Substitutions in a nanobody against a Fibrobacter HicA toxin

The target was a HicA-family addiction module toxin from Fibrobacter.

Target sequence: MIYISADKRINDFCNALIRSGRWNYYRGGKHSILKHKAPTSRKALVVAITPSNGNTFKVLEREYNHYIRAFLIQTGVIIA

Starting nanobody: QVQLVESGGGSVQAGGSLRLSCAASGVTSDEYVMGWFRQAPGKQREFVAAILVLVGRTYYADSVKGRFTITRDNAKNTMYLQMDSLKPEDTAVYYCNALILLPYGGYARYWGQGTQVTVSS

Backbone model:
Amino acid sequence: MIYISADKRINDFCNALIRSGRWNYYRGGKHSILKHKAPTSRKALVVAITPSNGNTFKVLEREYNHYIRAFLIQTGVIIA
Amino acid sequence: QVQLVESGGGSVQAGGSLRLSCAASGVTSDEYVMGWFRQAPGKQREFVAAILVLVGRTYYADSVKGRFTITRDNAKNTMYLQMDSLKPEDTAVYYCNALILLPYGGYARYWGQGTQVTVSS
Repeated sequence: MIYISADKRINDFCNALIRSGRWNYYRGGKHSILKHKAPTSRKALVVAITPSNGNTFKVLEREYNHYIRAFLIQTGVIIA
Repeated sequence: QVQLVESGGGSVQAGGSLRLSCAASGVTSDEYVMGWFRQAPGKQREFVAAILVLVGRTYYADSVKGRFTITRDNAKNTMYLQMDSLKPEDTAVYYCNALILLPYGGYARYWGQGTQVTVSS
């Protein structure tokens, strides 16, 4: 478990991504970045270390859902 | 080694309910999808329901929305499909499915053995 954010939900979410072995973690001053390990991907998630309100986790979750949508279409879980 | 073990299929009258279970073992990541597909005789396998394990978001085929509910017990790594208001057109072999995103790209897909669901008029 790596400390990433003061918000527990953000912290747990990001650590799950790191534990998947698919994301590299880079810590900045006010933000951390999770970048894909896969060389064909440029995807990065930017995470506020000190979120200013409760909506910050919801935004991060929505960005992940947008990112994963192409995979869900490819595998037949959703229809484009 | 990922393994999926299904249970809970059977026969029921129209309007009845069944609960399918799929126990997963050998999965070492939370970044994966568990779900159900079904195949009726002479038809292509079609999507039924899924859960994106990392965030808990659920997805349903239009034909089952409002009647089927997918849930997951994180402690047991077991997924459930509660099927209510069953119709004869729900008759099919139901397959548990896992889609595991791989560290350096791509994914692995695993299937259970299938369990028969039969809904009589």

Numbering runs sequentially along each chain, without an antibody scheme. The site included helical target residues from F13 to S20 and E61 to T75, along with R22, W23 and the loops around K37 and V77. The nanobody's CDR1 lay near R22, CDR2 ran along the helices, and CDR3 reached toward K37 and F71. All structures and outcomes here were computed, not measured.

1. The first design combined E31N in CDR1 with L99I, L101F and G105S in CDR3, and ranked lower than the start. N31 kept a hydrogen bond to target Y64 but lost those to S20 and W23, along with the R22 salt bridge. This may have outweighed F101's added contact with target I68. The start remained the running best.

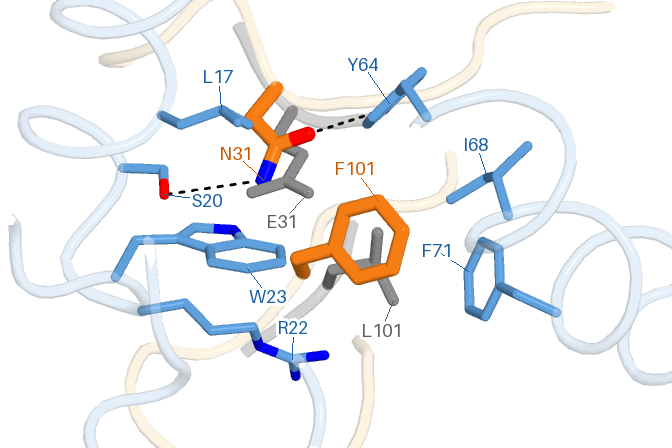
E31N and L101F near target R22, W23, Y64 and F71, with old side chains gray, new ones orange and target residues blue. In every panel, a dashed line is a polar contact in that particular model; the text follows the consensus of the predictions, so the two can differ.

2. With S29D, L99I, L101E and P103V, the modelled interface improved, and this became the running best. D29 in CDR1 formed a salt bridge with target R22, and E101 formed one with target K43. V103 settled against target K37, which proline had only grazed, while I99 kept leucine's partners. Charge pairing plausibly helped, although no substitution was isolated.

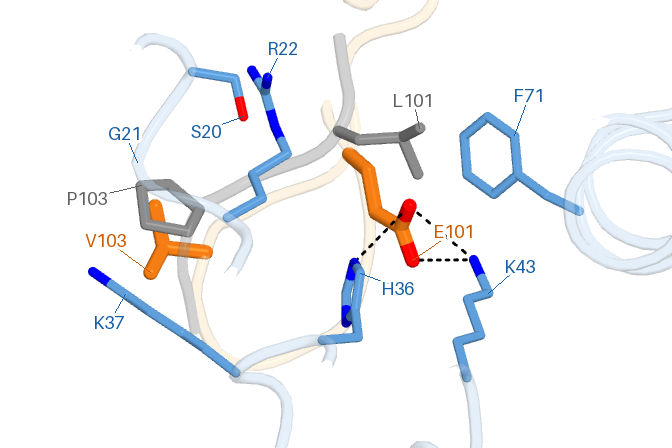
L101E and P103V with target R22, H36, K37, K43 and F71.

3. V55T in CDR2 and R109S in CDR3 gave a predicted gain and were carried forward. V55 had touched target F13 and Y64, whereas T55 lay against E61, Y64 and N65 and hydrogen-bonded to N65. S109 gave up arginine's bond to the target T75 backbone. A small hydroxyl side chain may suit the polar helix surface facing position 55.

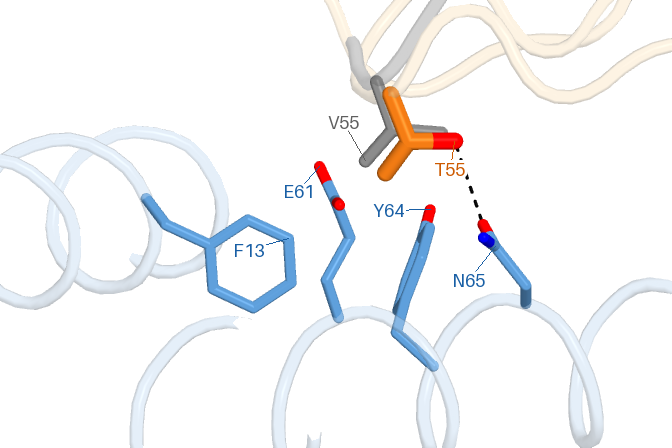
V55T with target F13, E61, Y64 and N65.

4. The CDR3 substitutions E101L, V103P, Y104D and G105D together had a negative predicted effect and were dropped. D105 gained hydrogen bonds to target H36, S41 and Y67, but P103 lost valine's contact with target K37 and its backbone bond to A38. The new bonds apparently did not compensate for the other loop changes.

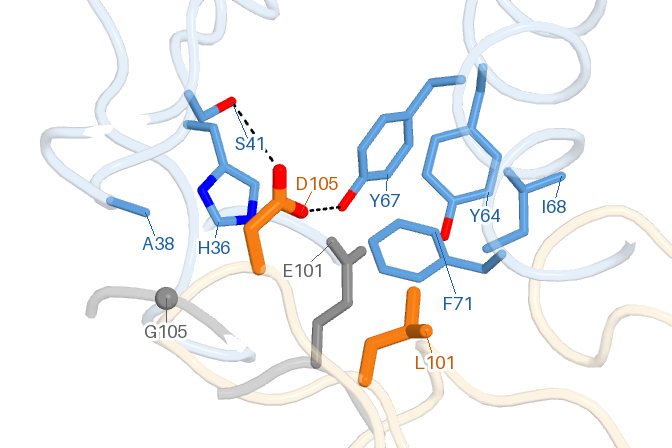
E101L and G105D with target H36, S41, Y67 and F71.

5. The design carrying E31P and R57I ranked far lower than the running best. E31 had bonded to target S20, R22, W23 and Y64, while proline held no lasting contact. In CDR2, I57 touched target N65 as arginine had, so the lost polar network was the likelier cause.

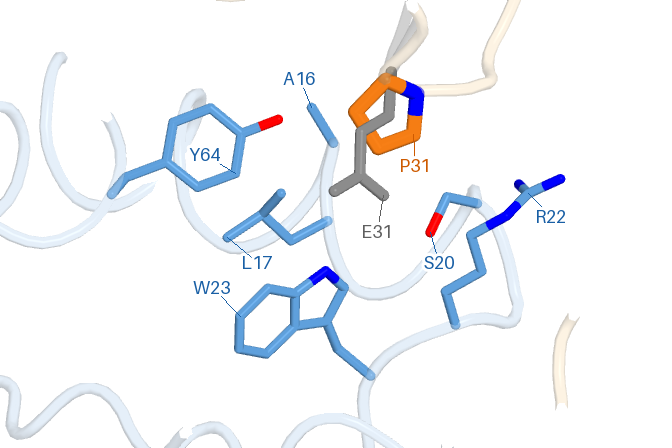
E31P with target S20, R22, W23 and Y64.

6. T55F and I99Y brought a large predicted loss and were discarded. F55 reached target F13 and F57 but gave up the N65 hydrogen bond. Y99 gained a bond to the target T75 backbone, while framework F37 and F47 lost contact with target V77 and I78, respectively. The larger rings may have shifted how the nanobody sat.

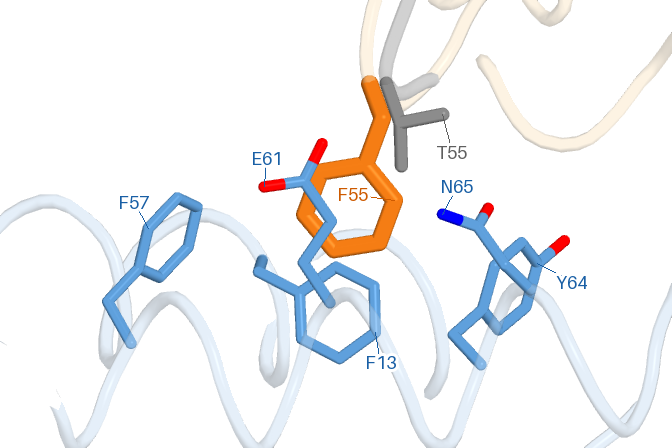
T55F with target F13, F57, E61, Y64 and N65.

7. R57Y and V103I left the ranking about unchanged and were not adopted. Y57 still touched target N65, and I103 preserved the contact with target K37 and the backbone bond to A38. Retaining these partners may explain the tolerance.

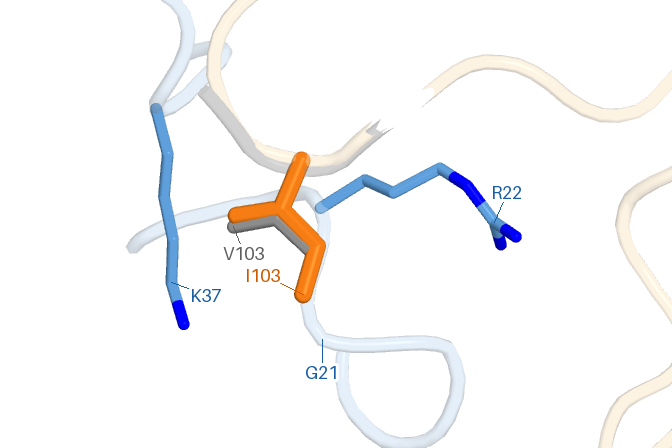
V103I with target G21, R22 and K37.

8. Together, V103P and G105Y were expected to hurt, so the running best stood. This time proline retained target K37 and the A38 backbone bond, and Y105 rested against target T40, which glycine had only brushed. These contacts did not explain the loss.

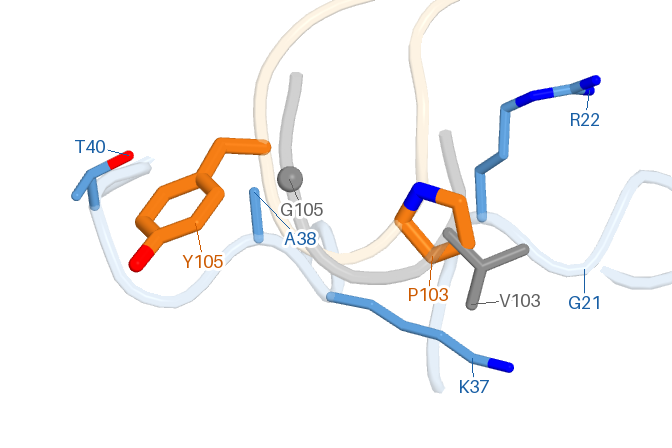
V103P and G105Y with target K37, A38 and T40.

9. With L52M and L54I in CDR2, the modelled interface deteriorated, and neither was kept. M52 stayed on target I68 but exchanged N65 for Y64. I54 added target A16 to leucine's partners F13, L17 and Y64. Both side chains remained hydrophobic, and the contacts offered no clear cause.

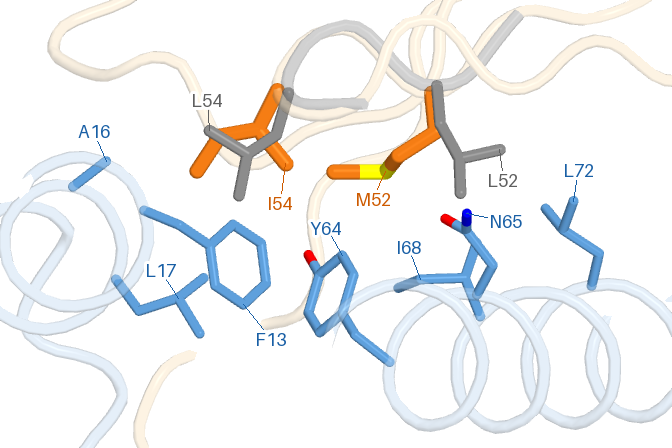
L52M and L54I with target F13, L17, Y64 and I68.

10. D29S and E101L, both returns to starting residues, had a strongly negative predicted effect and were set aside. S29 lost the salt bridge to target R22. L101 touched target R22, I68 and F71, but the backbone bond to R22 passed to binder L102. Removing both acids probably worsened the match to this basic region.

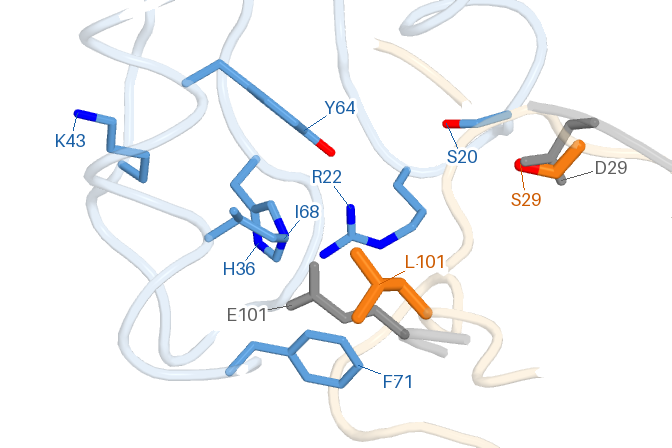
D29S and E101L with target S20, R22, K43 and F71.

11. Combining E31Q, L52F, I100Q and V103W produced a large predicted loss, leaving the running best in place. Q31 still touched target S20, R22 and Y64, but without glutamate's hydrogen bonds or salt bridge. F52 added target L72, and Q100 and W103 leaned on target R22. The extra packing seemingly could not replace the charged interactions.

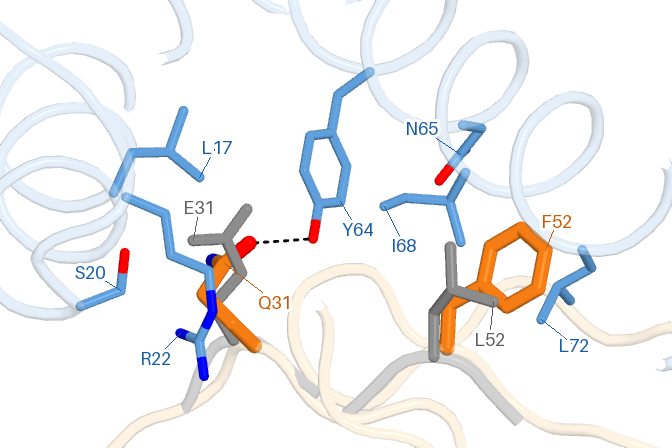
E31Q and L52F with target R22, Y64, I68 and L72.

12. A design with D29S, L52W, T55I and E101L ranked far lower and was dropped. W52 spread across target Y64, I68, F71 and L72 and hydrogen-bonded to Y64. However, S29 lost the salt bridge to target R22, and I55 lost the bond to target N65. D29S and E101L had already caused a large predicted loss together, so tryptophan's own effect was unclear.

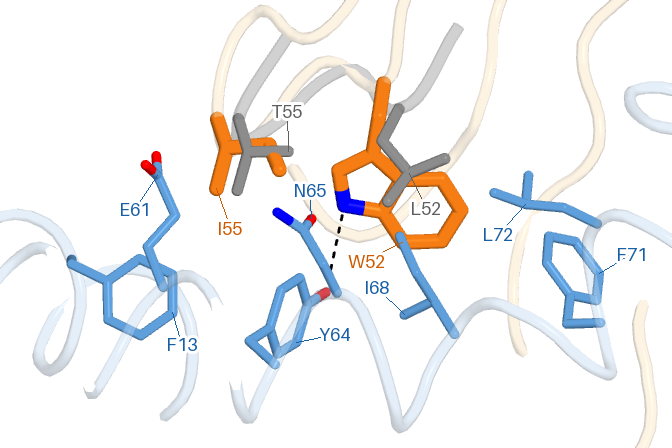
L52W and T55I with target Y64, N65, I68 and F71.

13. E31D alone ranked higher and became the running best. The shorter acid kept the salt bridge and backbone bond to target R22 and the hydrogen bonds to W23 and Y64. It lost the bond to target S20 but now nestled against R22. Aspartate may fit the same charge more snugly, with less flexibility to lose.

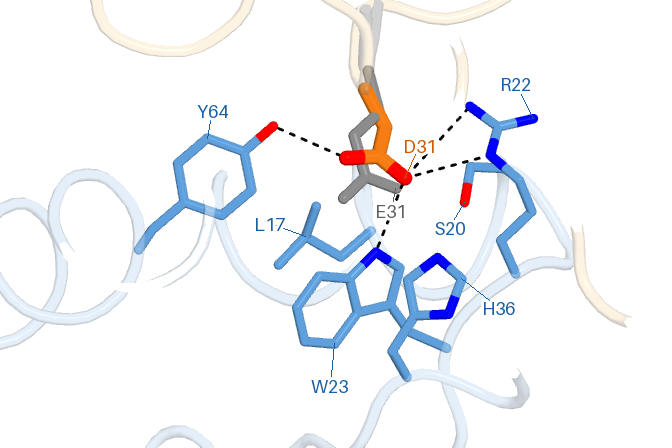
E31D with target S20, R22, W23 and Y64.

14. After D31N and I100P, the modelled interface deteriorated sharply, and both were discarded. N31 bonded to target S20 but lost the R22 salt bridge and the hydrogen bonds to W23 and Y64. In CDR3, P100 lost isoleucine's contact with target R22. Either change could have contributed.

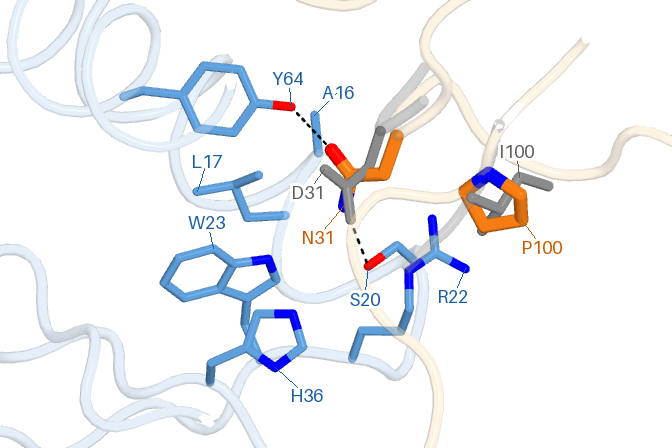
D31N and I100P with target S20, R22, W23 and Y64.

15. The predicted effect of L52F, I99L, I100V and E101L was negative, and none was retained. F52 added target L72, L99 lost target F71, and V100 stayed against target R22. L101 gained target Y67 but removed a charge. Every design containing E101L had ranked lower, which suggested a preference for the acid without isolating it.

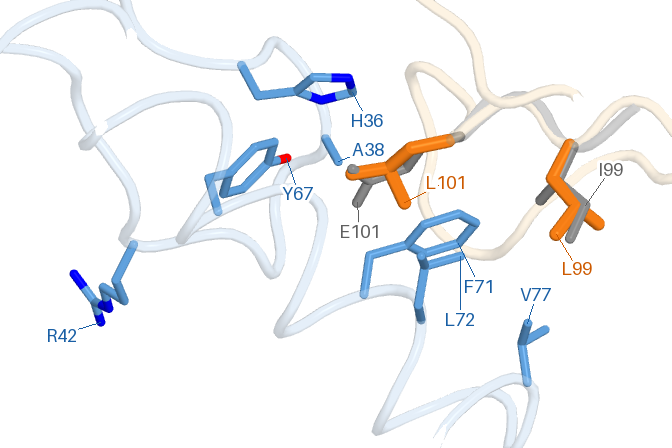
I99L and E101L with target H36, Y67, F71 and V77.

16. D31N by itself ranked far lower, so D31 stayed. Asparagine still touched target R22 and hydrogen-bonded to Y64, but lost the salt bridge and backbone bond to R22 and the bond to W23. Since the two side chains are nearly the same size, this pointed to the carboxylate as the important feature.

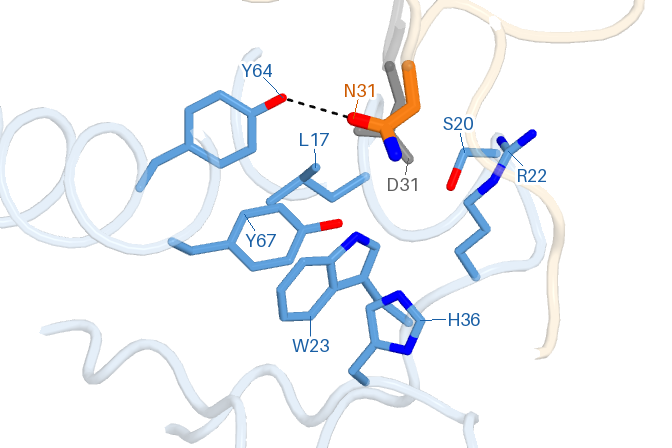
D31N with target L17, R22, W23 and Y64.

Design 13 was the best overall. It carried S29D, E31D, V55T, L99I, L101E, P103V and R109S, ranked far higher than the start, and had a confidently predicted interface.

Final sequence: QVQLVESGGGSVQAGGSLRLSCAASGVTDDDYVMGWFRQAPGKQREFVAAILVLTGRTYYADSVKGRFTITRDNAKNTMYLQMDSLKPEDTAVYYCNAIIELVYGGYASYWGQGTQVTVSS

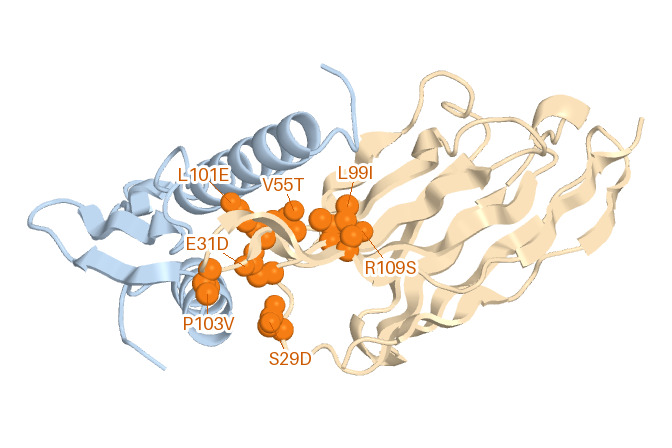
The final complex, with the target pale blue, the binder pale orange and side chains that differ from the start as orange spheres.

The predictions most clearly favored an acid at binder position 31, aspartate over glutamate, pairing with target R22 and hydrogen-bonding to W23 and Y64. They also favored D29 beside target R22, E101 near target H36 and F71, and a small polar T55 bonding to target N65, although these were tested only in combinations. The E101 salt bridge to target K43 did not persist in the final model.

The favored hydrophobic surface placed L54 on target F13 and L17, L52 on target I68, and V33 and Y59 on target L72. I99 and Y107 covered target F71, and framework F37 and F47 covered target V77. The predictions argued against amides or proline at binder position 31 and, less directly, against leucine at 101, proline at 103 and aromatic rings at 52 or 55. Added contacts generally did not make up for a lost salt bridge to target R22.